# A minibinder against a death-on-curing family toxin

A phenylalanine on one of the target's helices lay at the heart of this site, with a methionine beside it and a lysine and an arginine about a turn away. The target was a type II toxin-antitoxin system death-on-curing family toxin from Pseudomonadota, and the binder was a 92-residue protein that met it with a sheet and a helix. All structures and binding effects described here were computed, and none was measured.

Target sequence: MERKLLQSTLARPRQISAYVRAPSIIDMAAAYTAEIVRNHPFIDGNKRTGFMAGVLFLEPNGYRFTASEEDAAQAVLGLAAGTLDEQGYAAFLRANASFL

Starting binder sequence: RPDTWRFRRVGDSRTPDRRSLEYRLEDDDGRPPLSIRVERDSATRTLRFSVSPAGSPPRTLVLRRPRPRTLRSRVEFADYALEFLLEFLQRR

Predicted structure:
């Protein structure tokens, strides 16, 4: 893993946490997924890695990801193709994550 | 070939103190499928991340969840877990 690409991937969620007055857990999760899927920091596996990065932010913070397999795949493909933006992915997560 | 991707939720279990989810992830690029299990134990405040590429034994990271005081500490904890996952996924 290239250190420069990893640092770039992690910088945006850190910036949100520092400058937005109360960013939601959902918004942070969407930022993780979108950074990886759209910026392609790795040779391959960017979609699955980005997806799991978002889930790894949700689950420790009390959410359960509840989307169907088909809906989740479509949302990640939309991010990759540019037909869904980060705010749209955050909306997808809000509709498909339950706080427990 | 189109850059296609899918996942399957292959495990979802709950007890009063434990939640566990398991995903199987596939790319259309010839890599072995990847199984990732995330288990949260609220009684011990631990997270267990298990990664099992097809044909390989699982590798596991266990973290004790810090008592969250700020969003920053949640981000730092998640970044550590992410670094573990990313290092596993870069096997080429």

Each design was made from, and compared with, the baseline, meaning the best binder up to that point.

## Along the binder's helix

The first design changed binder leucine 89 to glutamate. Near the end of the helix, the leucine had rested against target Thr49. Computed binding went down sharply, and the replacement was dropped. The variant could not be placed reliably on the target, so no new contacts could be read. A plausible cause was the cost of putting a carboxylate, which favors water, where a nonpolar side chain had been sheltered.

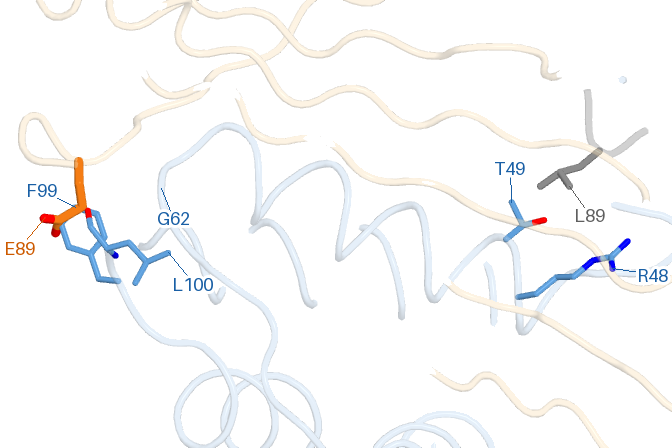
Leucine 89 to glutamate, laid onto the baseline pose near target Arg48 and Thr49, with the old side chain in gray, the new one in orange and target residues in blue. Only one of the repeated predictions is pictured each time, with dashes for its possible hydrogen bonds; a bond that most other predictions lack is treated as absent in the text.

In the middle of the helix, the next replacement was alanine 81 to isoleucine. The alanine had made no lasting contact with the target. The change was predicted to be neutral, and the baseline stood. Ile81 reached target Leu56, binder Leu82 met target Leu10, and binder Glu83 paired with target Arg3, while binder Asp79 lost its hydrogen bond to target Tyr32. These gains and losses may have offset each other.

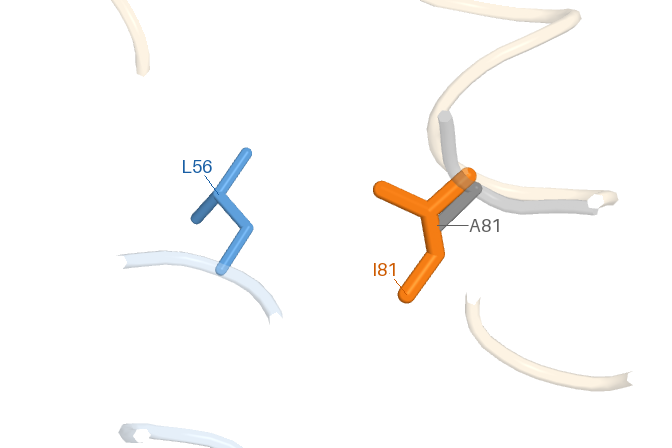
Alanine 81 to isoleucine, shown with target Leu56.

Arginine 72 to glutamate reversed a charge early in the helix, where the arginine had no consistent partner on the target. Computed binding stayed about level, and arginine was retained. Glu72 only grazed target Ser17 and Ala18. Neither is charged, which may explain why the sign of the binder's charge mattered so little.

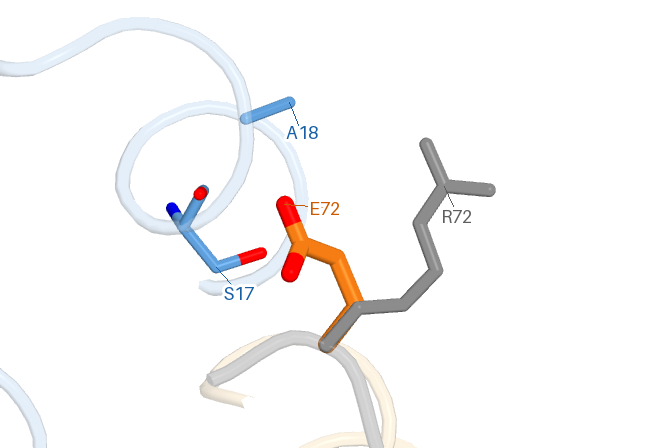
Arginine 72 to glutamate, beside target Ser17 and Ala18.

Binder Val75 lay against target Arg14 and Phe57, and changing valine 75 to isoleucine lengthened it by one carbon. This design was predicted to bind about as well as the baseline and was set aside. Ile75 kept those neighbors and added target Met28, while binder Arg65 lost a hydrogen bond to the backbone of target Pro60. The site apparently had room for either branched side chain.

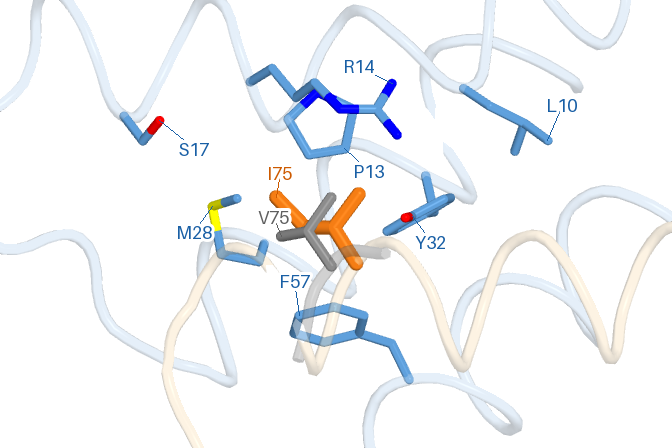
Valine 75 to isoleucine, among target residues including Arg14, Met28, Tyr32 and Phe57.

## The sheet and its charged edge

On the first strand, binder Arg14 sat close to the like charge of target Arg64. Changing arginine 14 to glutamate left computed binding essentially unchanged, and the replacement was not kept. The apparent repulsion disappeared, but Glu14 found no steady partner. Water probably screened these flexible side chains enough that there had been little penalty to remove.

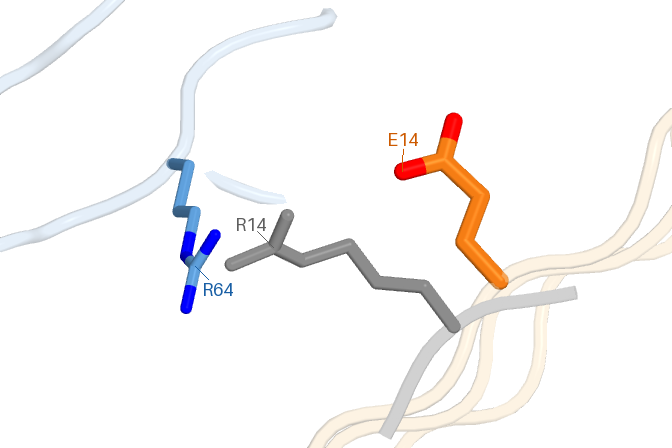
Binder arginine 14 to glutamate, shown with target Arg64.

The following design changed arginine 19 to aspartate on the second strand. The arginine had formed a salt bridge with target Glu59, touched target Leu100 and lain near target Arg64. The prediction was neutral, so the baseline remained. Asp19 formed a salt bridge with target Arg64 instead. Elsewhere, binder Arg6 paired with target Glu69, and binder Asp3 parted from target Lys47. One set of surface ion pairs seemed to have been exchanged for another of similar worth.

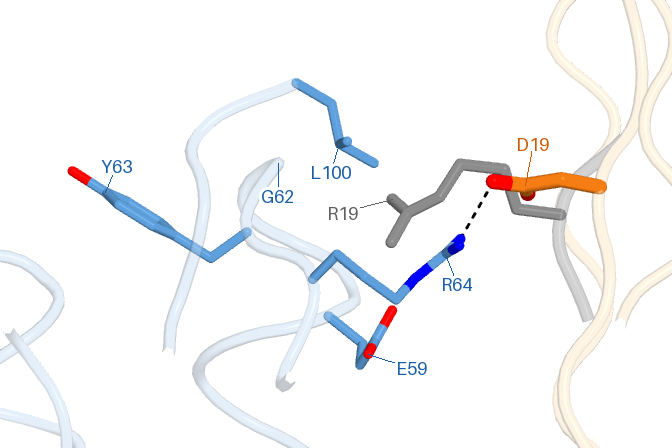
Arginine 19 to aspartate, with target Glu59, Arg64 and Leu100 nearby.

Isoleucine 36 to valine shortened a third-strand side chain that had leaned on target Met52. Computed binding held steady, and the replacement was not carried forward. Val36 still reached the methionine, suggesting that the extra carbon of isoleucine contributed little.

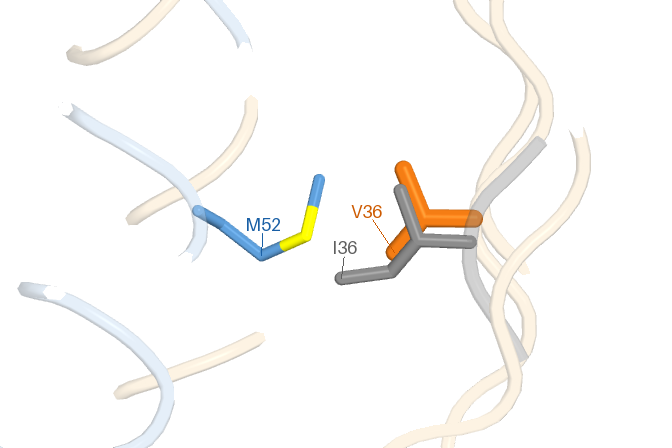
Isoleucine 36 to valine, next to target Met52.

Another design changed arginine 19 to tyrosine, again removing the salt bridge to target Glu59 and the positive charge near target Arg64. It was predicted to bind no better or worse, and arginine stayed. Tyr19 lay against target Glu59 and Leu100, and both it and binder Tyr23 hydrogen-bonded to that glutamate. Positive, negative and aromatic residues had all fared alike here, probably because this mixed patch offered each a partner.

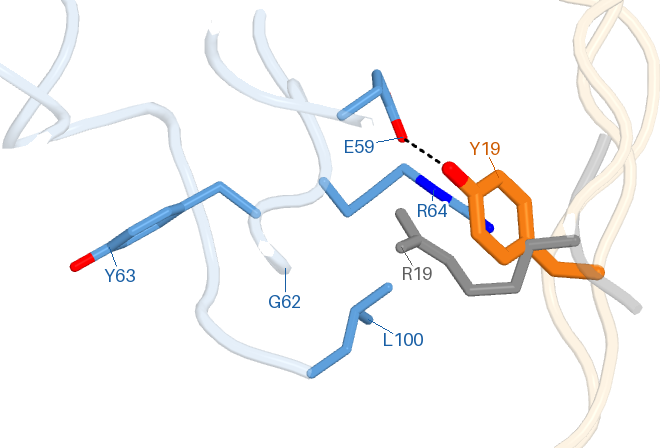
Arginine 19 to tyrosine, shown with target Glu59, Arg64 and Leu100.

## The helix ends and the face of the sheet

At the start of the helix, binder Leu71 was nestled against target Ser17, Pro23 and Met28. The replacement of leucine 71 to phenylalanine was predicted to be neutral and was not adopted. The ring kept target Pro23 and Met28 and traded Ser17 for Ile25. Farther off, binder Phe7 moved from target Glu69 and Ala72 toward Met52, Val55 and Leu56. The largely nonpolar patch around position 71 seemed to accept either shape.

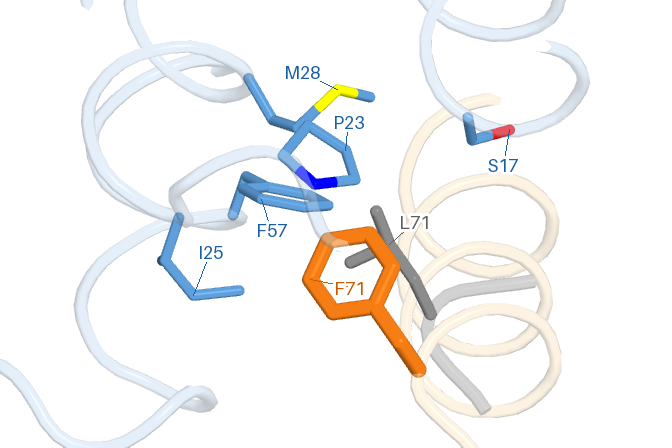
Leucine 71 to phenylalanine, among target Ser17, Pro23, Ile25 and Met28.

Arginine 92 to isoleucine altered the binder's C-terminal residue, which had no persistent contact with the target. Computed binding hardly moved, leaving the baseline in place. Ile92 also stayed clear of the target, although binder Asp29 came against target Asp44 and binder Asp3 lost its salt bridge to target Lys47. A nonpolar group presumably offered little with nothing to cover.

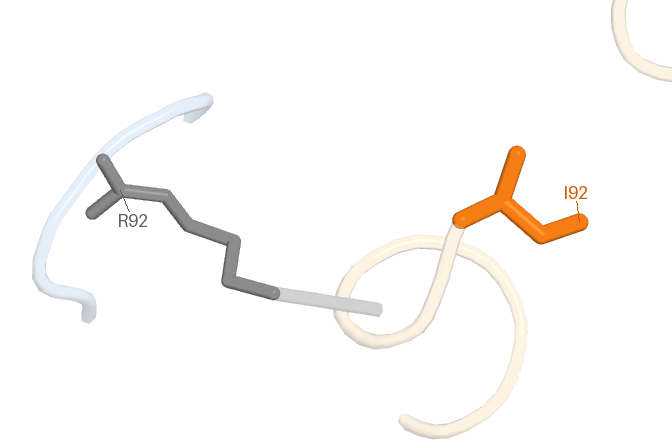
Arginine 92 to isoleucine, with the old binder laid onto the new pose and no target residue near enough to draw.

On the second strand, the next replacement was tyrosine 23 to aspartate. The ring had covered target Met52 and Val55. This change was predicted to destabilize the complex and was rejected. Asp23 made no stable contact, and binder Phe7 lost touch with target Glu69. The likely reason was that a short, charged side chain could neither reach nor complement the nonpolar surface under the ring.

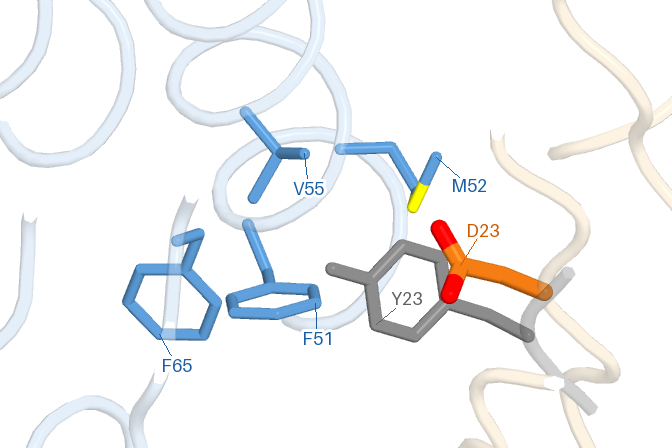
Tyrosine 23 to aspartate, shown with target Phe51, Met52, Val55 and Phe65.

Leucine 86 to isoleucine moved the branch point of a side chain late in the helix that had touched target Leu6, Phe42 and Thr49. Predicted binding was much the same, and leucine was retained. Ile86 held only target Phe42, while binder Gln90 gained a hydrogen bond to the backbone of target Gly45. That bond may have made up for the reduced packing.

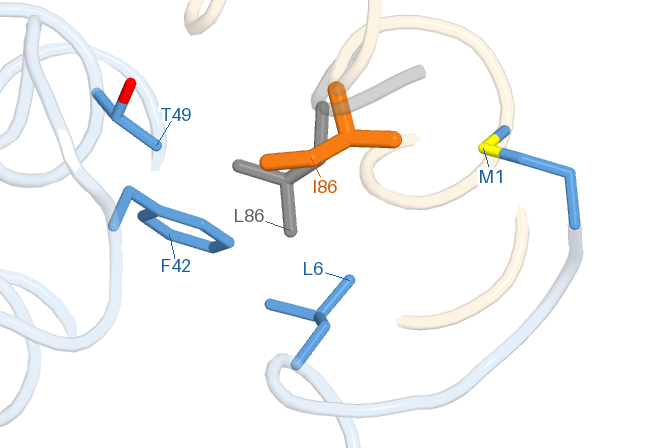
Leucine 86 to isoleucine, near target Leu6, Phe42 and Thr49.

## Around the target helix from Lys47 to Leu56

In the binder's N-terminal loop, Trp5 lay between target helices, against Lys47, Phe51, Ala72, Ala73 and Val76. With the change of tryptophan 5 to phenylalanine, computed binding went up, and this design became the baseline. Phe5 gave up target Ala72, kept the other neighbors and added target Arg48 and Leu77. The smaller ring may have settled more comfortably into the groove. Other contacts changed too, including a new salt bridge from binder Glu83 to target Arg3, but that bridge had also appeared in neutral designs and was unlikely to be the whole explanation.

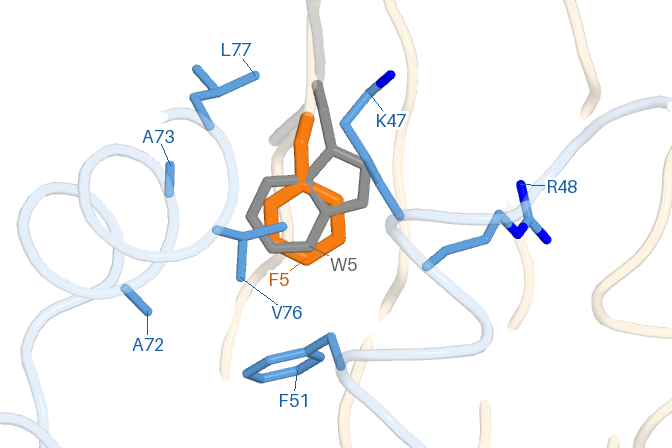
Tryptophan 5 to phenylalanine, surrounded by target Lys47, Arg48, Phe51, Ala73, Val76 and Leu77.

Leucine 89 to glutamate was then made on the Phe5 baseline, where the leucine touched target Arg48, Thr49 and Met52. The replacement was predicted to be strongly deleterious and was discarded. Once more, no dependable arrangement of the complex emerged. A nearby arginine might have seemed a partner for glutamate, but the result on both backgrounds suggested that this spot needed nonpolar cover more than an opposite charge.

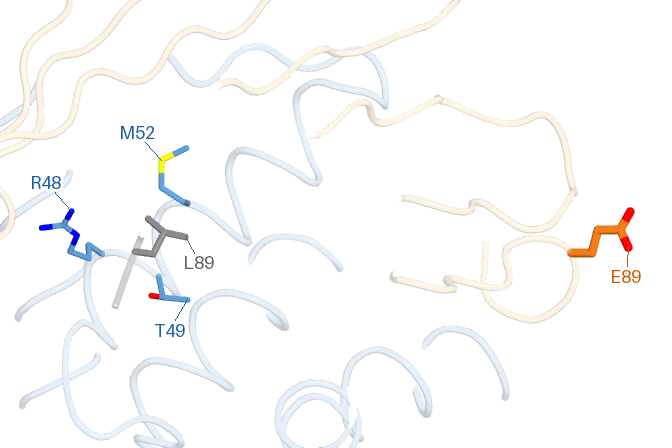
Leucine 89 to glutamate, laid onto the baseline pose beside target Arg48, Thr49 and Met52.

Leucine 34 to phenylalanine enlarged a third-strand residue that had only brushed target Arg48. The design was predicted to bind worse, so leucine stayed. Phe34 made fuller contact with the arginine, but binder Tyr23 left target Met52. Hydrogen bonds were also lost between the backbone of binder Arg9 and target Glu69, and between binder Asp79 and target Tyr32. The bulkier ring may have gained its own contact by disturbing the fit elsewhere.

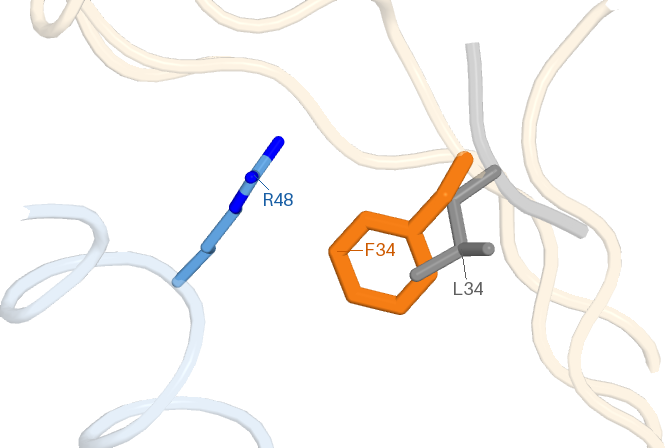
Leucine 34 to phenylalanine, next to target Arg48.

One residue earlier on that strand came proline 33 to leucine, at a position with no regular contact with the target. The replacement was predicted to be beneficial and joined Phe5 in the baseline. Leu33 did not engage the target either, but the binder shifted its seating. Binder Phe7 gained target Met52 and Val55 and left Glu69, which binder Thr4 now touched. Binder Phe5 lost target Leu77, and binder Asp3 lost its salt bridge to target Lys47. Proline restricts the backbone and lacks the amide hydrogen used in strand pairing, so its removal may have let the sheet adjust, although the contacts could not establish this.

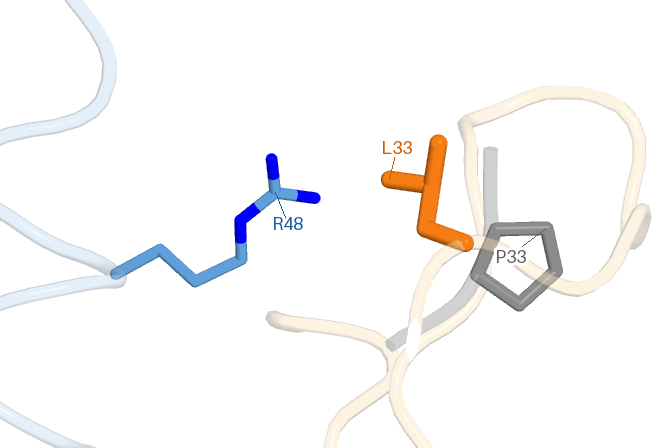
Proline 33 to leucine, with the old binder laid onto the new pose near target Arg48.

Back on the binder's helix, leucine 85 to valine trimmed a side chain in light contact with target Met52 and Leu56. Computed binding showed no clear change, and the replacement was left out. Val85 skimmed only target Leu56. The leucine's contacts had probably been too marginal in this pose for the shortening to cost much.

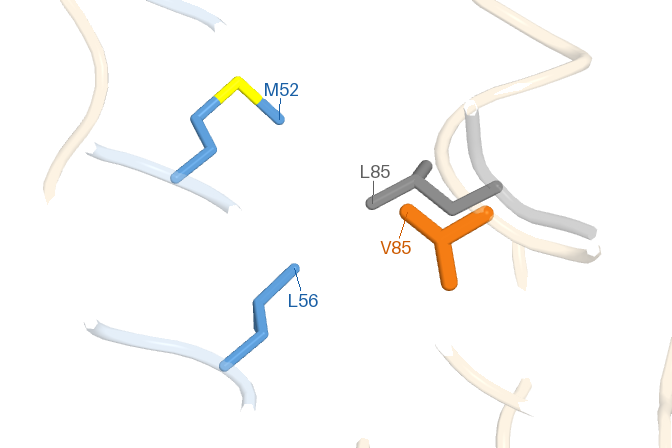
Leucine 85 to valine, shown with target Met52 and Leu56.

Alanine 81 to isoleucine was made again, now alongside Phe5 and Leu33. As before, the alanine had no sustained contact with the target. This time the replacement was predicted to stabilize the complex, and it was kept. Ile81 itself made no steady target contact, but binder Phe49 gained target Leu56 and binder Leu89 gained target Met52, while binder Leu86 lost target Thr49. The larger side chain may have adjusted how the binder's helix and sheet sat together. Since it had been neutral in the starting binder, its benefit appeared to depend on the intervening replacements or the shifted pose.

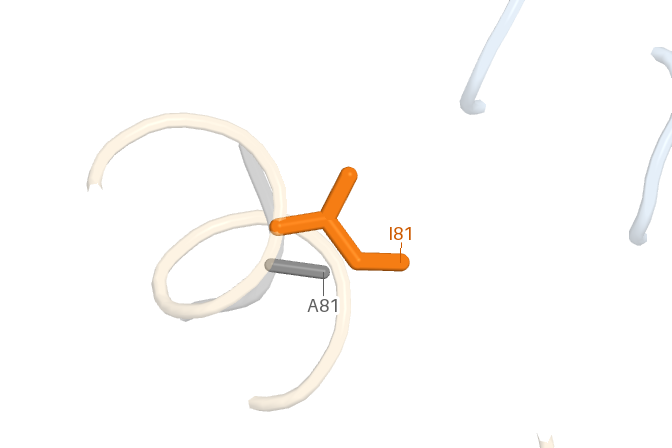
Alanine 81 to isoleucine, with no target residue close enough to be shown.

## The whole interface

The best design overall carried tryptophan 5 to phenylalanine, proline 33 to leucine and alanine 81 to isoleucine. It was predicted to bind far better than the starting binder, and its interface was modelled with confidence.

Final binder sequence: RPDTFRFRRVGDSRTPDRRSLEYRLEDDDGRPLLSIRVERDSATRTLRFSVSPAGSPPRTLVLRRPRPRTLRSRVEFADYILEFLLEFLQRR

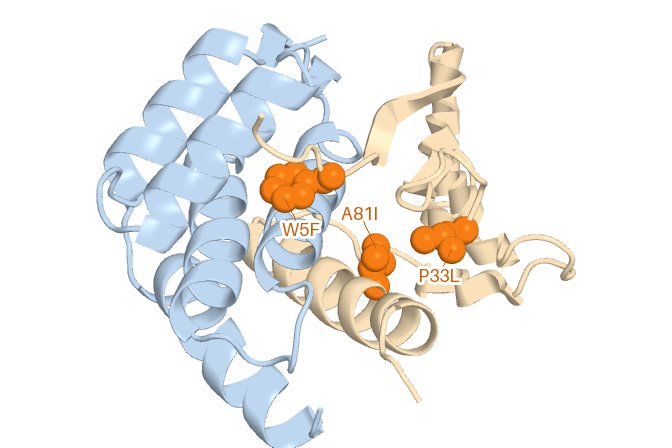
The whole final complex, with the target in pale blue, the binder in pale orange and the side chains that differ from the start as orange spheres.

The predictions favored nonpolar cover along the target helix bearing Phe51, Met52, Val55 and Leu56. In the final model, binder Phe5, Phe7, Tyr23, Leu25, Phe49 and Leu89 supplied it, with phenylalanine preferred over tryptophan at position 5. Binder Leu71, Val75, Ala78, Leu82 and Leu86 extended the packing across target Met28, Tyr32, Phe42 and Phe57, and similar nonpolar residues were tolerated at positions 71, 75 and 86.

Salt bridges bordered this surface, joining binder Arg8, Arg9, Asp12, Asp79 and Glu83 to target Glu69, Glu59, Arg64, Arg14 and Arg3, respectively. These binder residues were never replaced, so their individual worth remained unknown, and charge reversals at binder positions 14, 19 and 72 brought no predicted gain.

Away from direct contact, the predictions favored leucine over proline at binder position 33 and, once Phe5 and Leu33 were present, isoleucine over alanine at 81. They disfavored phenylalanine at 34 and acidic residues in place of side chains covering the target near Met52, namely aspartate at 23 and, most of all, glutamate at 89.